# Tuning a minibinder to a bacterial nitroreductase

Target, a nitroreductase from Bacteroidota: MNVREAIEKRWSPRAFSDEQVDRKIVKELFKLGGKAPSAFNEQPWTYLVGFKGDKSYDLIFESLGEFNQNWTKTAPVLMIGVVRKAFNKNSTPNAHDRHDLGQATAYMTLAALEHDIYLHQMGGFSADKARELFDIPEEFEAVTAIAMGYVGDKNQLPKDLAEQESPESPRKAIEEFVFEEKWNQAIK

Starting minibinder, 67 residues: QSLDGYDFSKMEPEEVKRLLSEALQARDYESLDRFFVAEKNKAATKRAAEYYGLTPIQLIDQFLNPQ

The site on the target includes a helical patch around Glu66, Phe67 and Asn68, a strand and loop running from His120 to Ser126, a helix bearing Asp160, Leu161 and Gln164, and a loop carrying Arg14. The binder meets it with helices 2 and 4 and neighboring loops.

All structures and mutation effects here are computed, not measured. Each design mutates the baseline, the best binder so far, and is compared with it.

## Design 1: K17Y

Lys17, in binder helix 1, has no stable contact with the target. Changing it to tyrosine is predicted to be neutral, and the baseline stands. Tyr17 does not engage the target either.

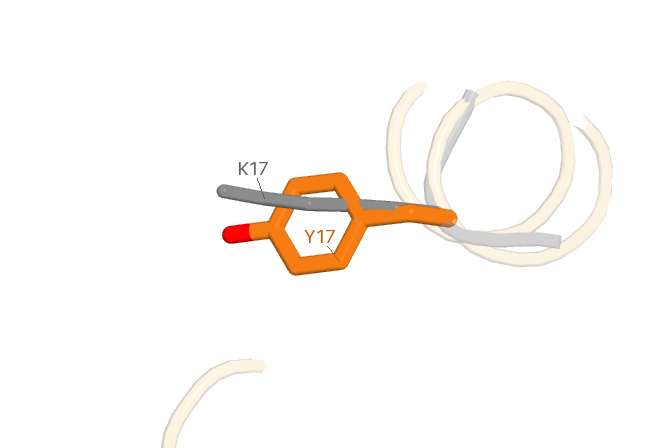
K17Y, with no target residue near enough to draw; close-ups show old side chains in gray, new ones in orange and target residues in blue. Only one of the repeated predictions is pictured each time, with dashes for its possible hydrogen bonds; the text counts only contacts that most of the models share.

## Design 2: Q67Y

The binder's C-terminal Gln67 only grazes target Ser12 and Arg14. Tyrosine here is predicted to boost binding and enters the baseline. It lies against target Gln121, Met122 and Thr144, probably burying more surface with its ring, although binder Pro66 loses contact with Met122.

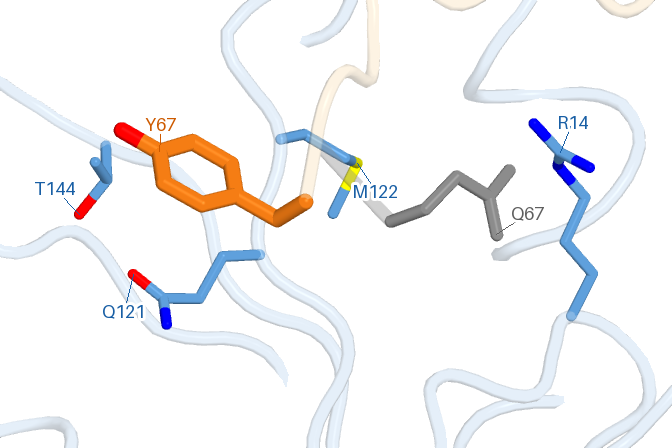
Q67Y with target Arg14, Gln121, Met122 and Thr144.

## Design 3: Y29F+Y67Q

Tyr29, in binder helix 2, rests on target Gly123 and Gly124, and Tyr67 on Gln121, Met122 and Thr144. The calculation disfavors the pair of mutations. Phe29 keeps both glycine contacts, whereas Gln67 only brushes target Ser12, Arg14 and His120. Undoing design 2 is the likelier cause, though the lost Tyr29 hydroxyl may also matter.

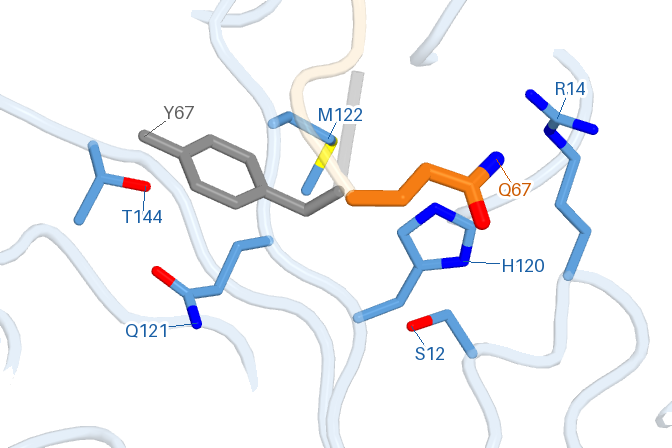
Y67Q with target Ser12, Arg14, His120, Gln121, Met122 and Thr144.

## Design 4: D33P+V37L+L64M

Three binder residues around target Phe67 change: Asp33 hydrogen-bonds to its backbone, while Val37 and Leu64 pack against it. The combination is predicted to be strongly deleterious. No reliable bound arrangement emerges. Proline cannot replace the carboxylate's bonds and may distort helix 2, but the three effects cannot be separated.

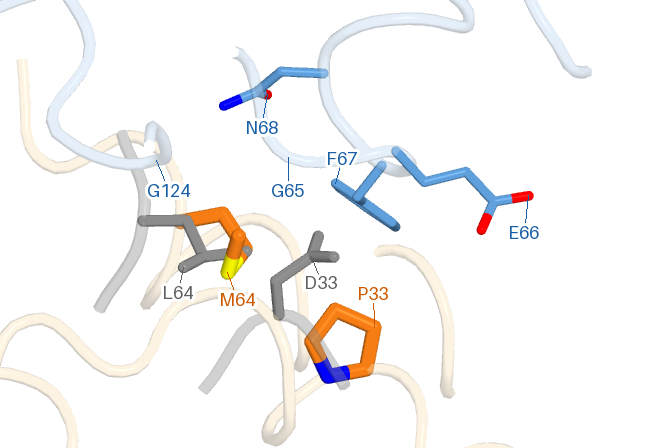
L64M and D33P with target Gly65 to Asn68 and Gly124.

## Design 5: P66I

Pro66, in the binder's tail, now has no lasting target contact. Isoleucine is favored by the calculation and joins the baseline. It touches target Phe67, Asn68, His120 and Met122, and new backbone hydrogen bonds link binder Asn65 to target Gly123 and binder Tyr67 to target Gln121. Removing proline's ring plausibly lets the tail align with the target strand.

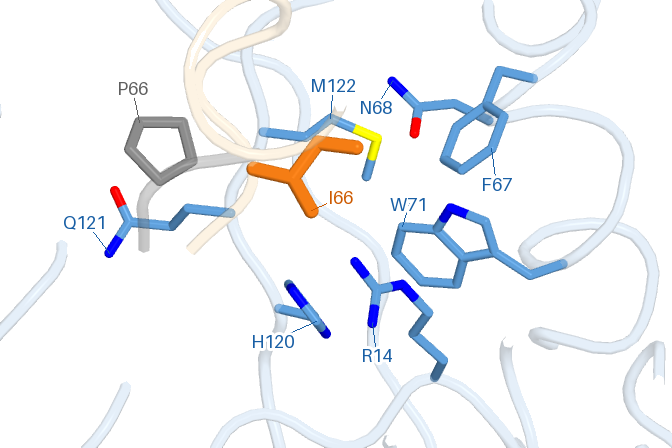
P66I amid target residues including Phe67, Asn68, His120 and Met122.

## Design 6: R27D+Y29Q+E30S

Binder Arg27 sits near the like-charged target Arg98, Tyr29 covers target Gly123 and Gly124, and Glu30 hydrogen-bonds to target Ser126. Together the mutations are predicted to diminish binding. Asp27 finds no partner, Gln29 retains only Gly123, and Ser30 scarcely reaches Ser126. Lost packing may outweigh any relief of repulsion.

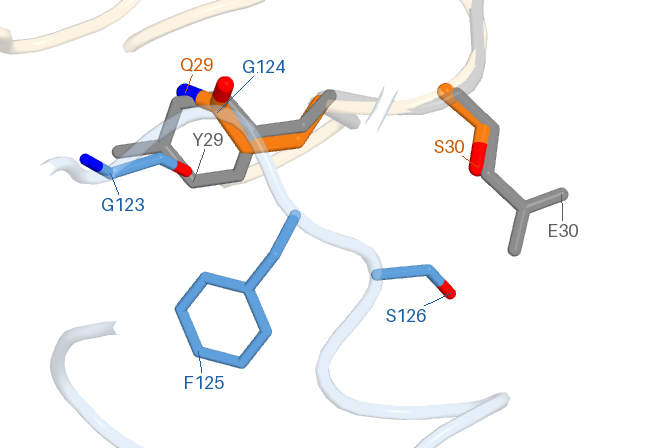
Y29Q and E30S with target Gly123 to Ser126.

## Design 7: V37S

Val37, in binder helix 2, packs against target Glu66 and Phe67. Serine is strongly disfavored by the calculation. It keeps only Glu66, and binder Ile66 also parts from Phe67. A small polar group is probably poor cover for the aromatic ring.

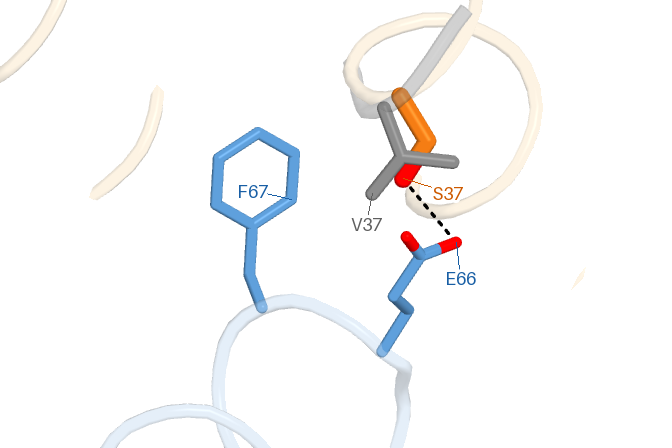
V37S with target Glu66 and Phe67.

## Design 8: I57N+I60V

In binder helix 4, Ile57 touches target Phe67, Asp160, Leu161 and Gln164, and Ile60 touches Phe67. This design is predicted to diminish binding sharply. Val60 still reaches Phe67, but Asn57 holds only Gln164, suggesting that the polar amide at 57 is the main liability.

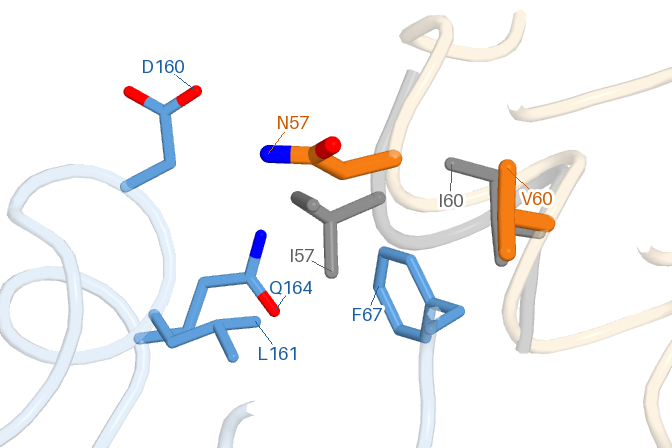
I57N and I60V with target Phe67, Asp160, Leu161 and Gln164.

## Design 9: K17Y+I57V+Y67Q

Binder Lys17 makes no steady contact, Ile57 spans target Phe67 and the Leu161 helix, and Tyr67 forms backbone hydrogen bonds to target His120 and Gln121. The trio is predicted to be beneficial and becomes the baseline.

Tyr17 stays clear of the target, and Val57 gives up Phe67 but keeps Asp160, Leu161 and Gln164. The tail resettles: Gln67 bonds through its backbone to target Arg10 and packs on Ser12 and His120. Binder Ile66 leaves Phe67 and pairs with the target Gln121 backbone, while binder Leu64 and Asn65 gain hydrogen bonds to target Asn68. No mutation can be credited alone, but the contrast with design 3 suggests that the preference at 67 depends on context.

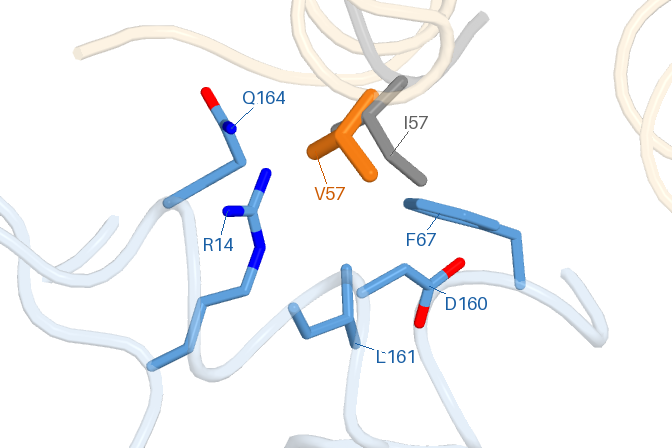
I57V with target Arg14, Phe67, Asp160, Leu161 and Gln164.

## Design 10: V57Q+D61F+I66L

Binder Val57 rests on the target's Leu161 helix, Asp61 forms a salt bridge with target Arg14, and Ile66 adjoins target Gln121. The calculation strongly disfavors these mutations. Gln57 keeps only Asp160, and Phe61 trades the salt bridge for packing on Arg14 and Leu161. Leu66 preserves the Gln121 contacts and adds Met122, so the first two changes are the likelier causes.

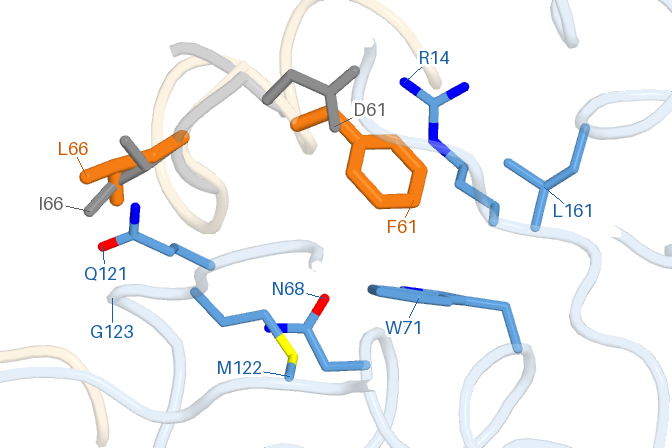
I66L and D61F among target residues including Arg14, Gln121, Met122 and Leu161.

## Design 11: E30I+I60P+I66K

Binder Glu30, Ile60 and Ile66 touch target Ser126, Phe67 and Gln121, respectively. Replacing all three is predicted to be highly deleterious. The modelled complex is too uncertain to assign contacts. Proline may disrupt helix 4, but its effect is not isolated.

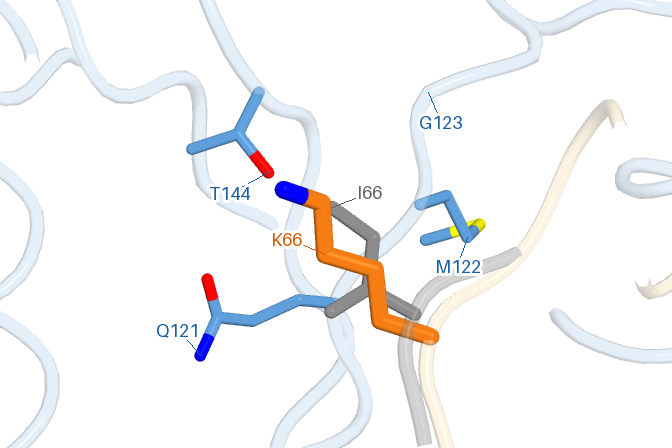
I66K with target Gln121, Met122, Gly123 and Thr144.

## Design 12: E30R+I60E+L64F

Binder Glu30 hydrogen-bonds to target Ser126, while Ile60 and Leu64 both lean on target Phe67. The design is predicted to diminish binding greatly. Arg30 touches Ser126 without the hydrogen bond. Glu60 and Phe64 still meet Phe67, but binder Val37 no longer does. Added charge and bulk may unsettle the nonpolar cluster around that ring.

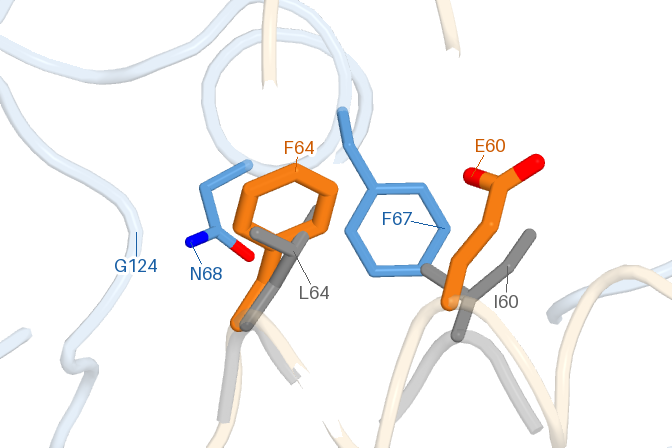
L64F and I60E with target Phe67, Asn68 and Gly124.

## Design 13: D33S

Binder Asp33 packs on target Gly65 and Glu66 and hydrogen-bonds to the backbone of Glu66 and Phe67. Serine is predicted to be strongly deleterious. Only the Gly65 contact survives, and binder Asn65 loses its bond to target Asn68. A carboxylate can accept bonds from successive backbone amides, which a short hydroxyl side chain apparently cannot match.

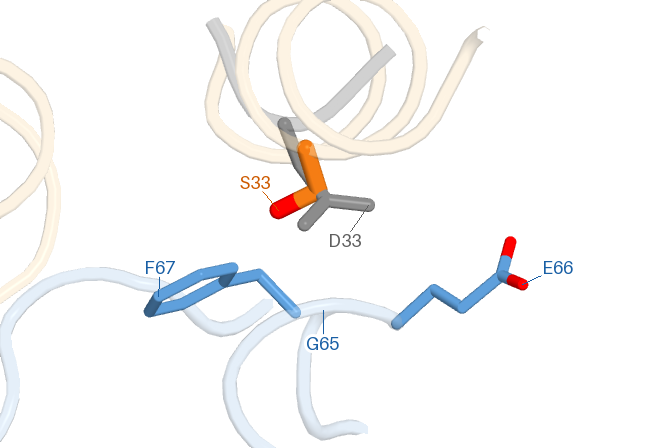
D33S with target Gly65, Glu66 and Phe67.

## Design 14: E30M

Binder Glu30 bonds to target Ser126 but lies near the like-charged Asp128. Methionine is predicted to be neutral and is not carried forward. It packs on target Gly65, Phe125 and Ser126, so broader contact and reduced repulsion may offset the missing hydrogen bond.

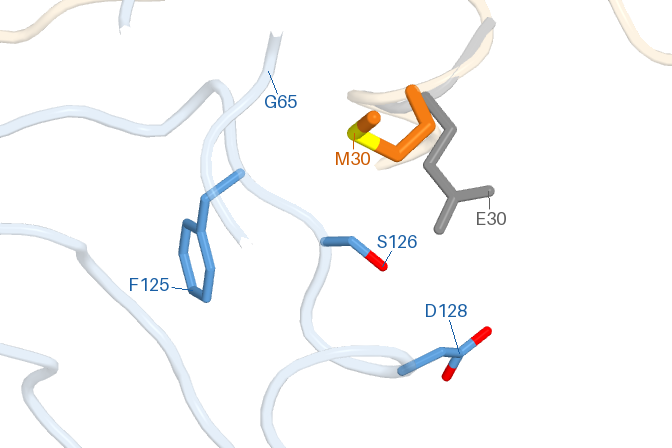
E30M with target Gly65, Phe125, Ser126 and Asp128.

## Design 15: V37A

Binder Val37, against target Glu66 and Phe67, is trimmed to alanine. The calculation heavily disfavors this change. Like serine, alanine retains Glu66 and loses Phe67. Nonpolar character thus seems insufficient without the reach to meet the ring.

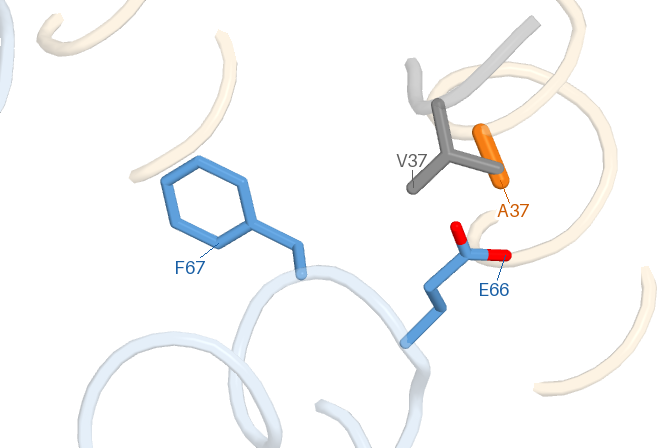
V37A with target Glu66 and Phe67.

## Design 16: L64H

Binder Leu64 packs on target Phe67 and Gly124, and its backbone bonds to Asn68, Gly123 and Gly124. Histidine is predicted to diminish binding steeply. The backbone bonds persist but the Phe67 contact disappears, suggesting that the flat, polar ring fills this space poorly.

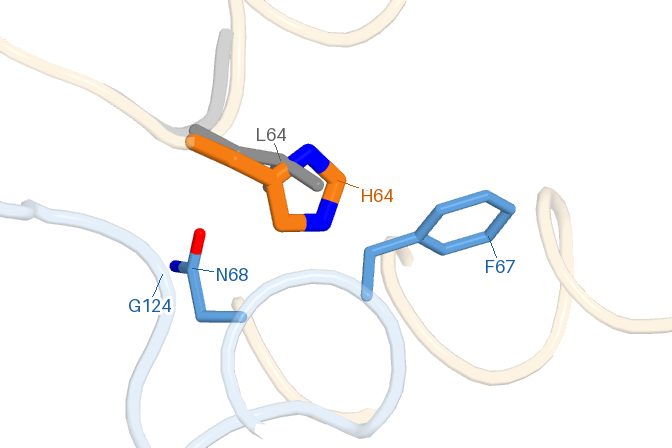
L64H with target Phe67, Asn68 and Gly124.

## Design 17: K10G+I60A

Lys10, in a binder loop, has no steady target contact, and Ile60 touches target Phe67. The pair is predicted to boost binding and becomes the baseline. Gly10 makes no contact and Ala60 still meets Phe67. The contacts do not explain the gain, and neither mutation is tested alone.

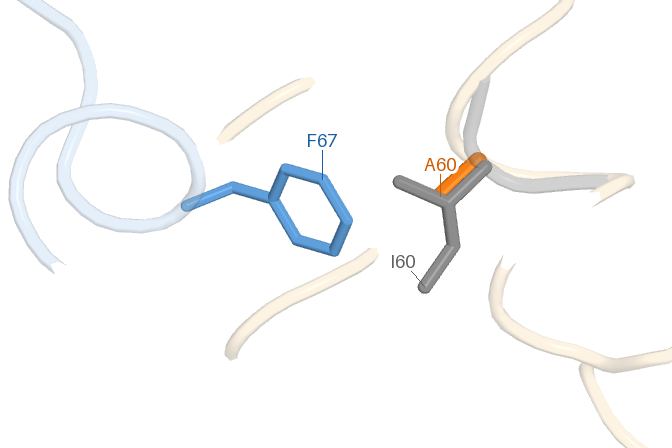
I60A with target Phe67.

## What the target wants

Design 17 is the best overall, with a confidently modelled interface and predicted binding far better than the start. It carries K10G+K17Y+I57V+I60A+P66I.

Final sequence: QSLDGYDFSGMEPEEVYRLLSEALQARDYESLDRFFVAEKNKAATKRAAEYYGLTPVQLADQFLNIQ

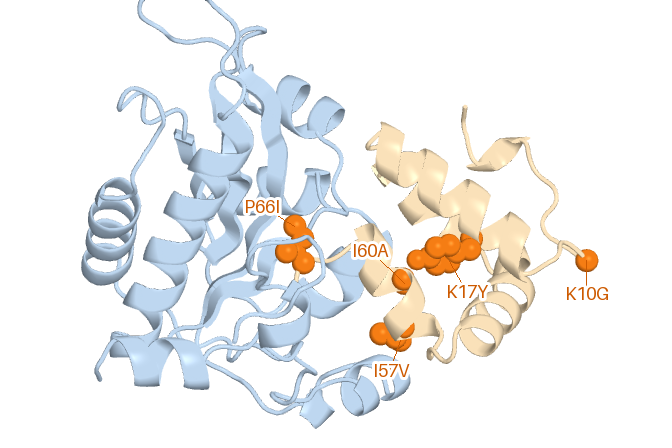
The final complex, target in pale blue and binder in pale orange, with side chains that differ from the start as orange spheres.

The predictions favor a close nonpolar fit around target Phe67, with valine at binder position 37 and leucine at 64, while alanine suffices at 60. Beside these, binder Asp33 supplies hydrogen bonds to the target backbone. Serine at 33, serine or alanine at 37, and histidine at 64 each carry a large predicted cost alone.

In the tail, the calculation prefers isoleucine to proline at 66, apparently allowing backbone pairing with the target strand. Position 67 takes tyrosine or glutamine according to context, and position 30 tolerates glutamate or methionine.

On evidence from combined mutations only, the predictions also favor a branched nonpolar residue at 57 against target Leu161, an aromatic ring at 29 over target Gly123 and Gly124, and Asp61 opposite target Arg14. With the same caveat, they argue against polar amides at 57, charge at 60 and proline in either contact helix.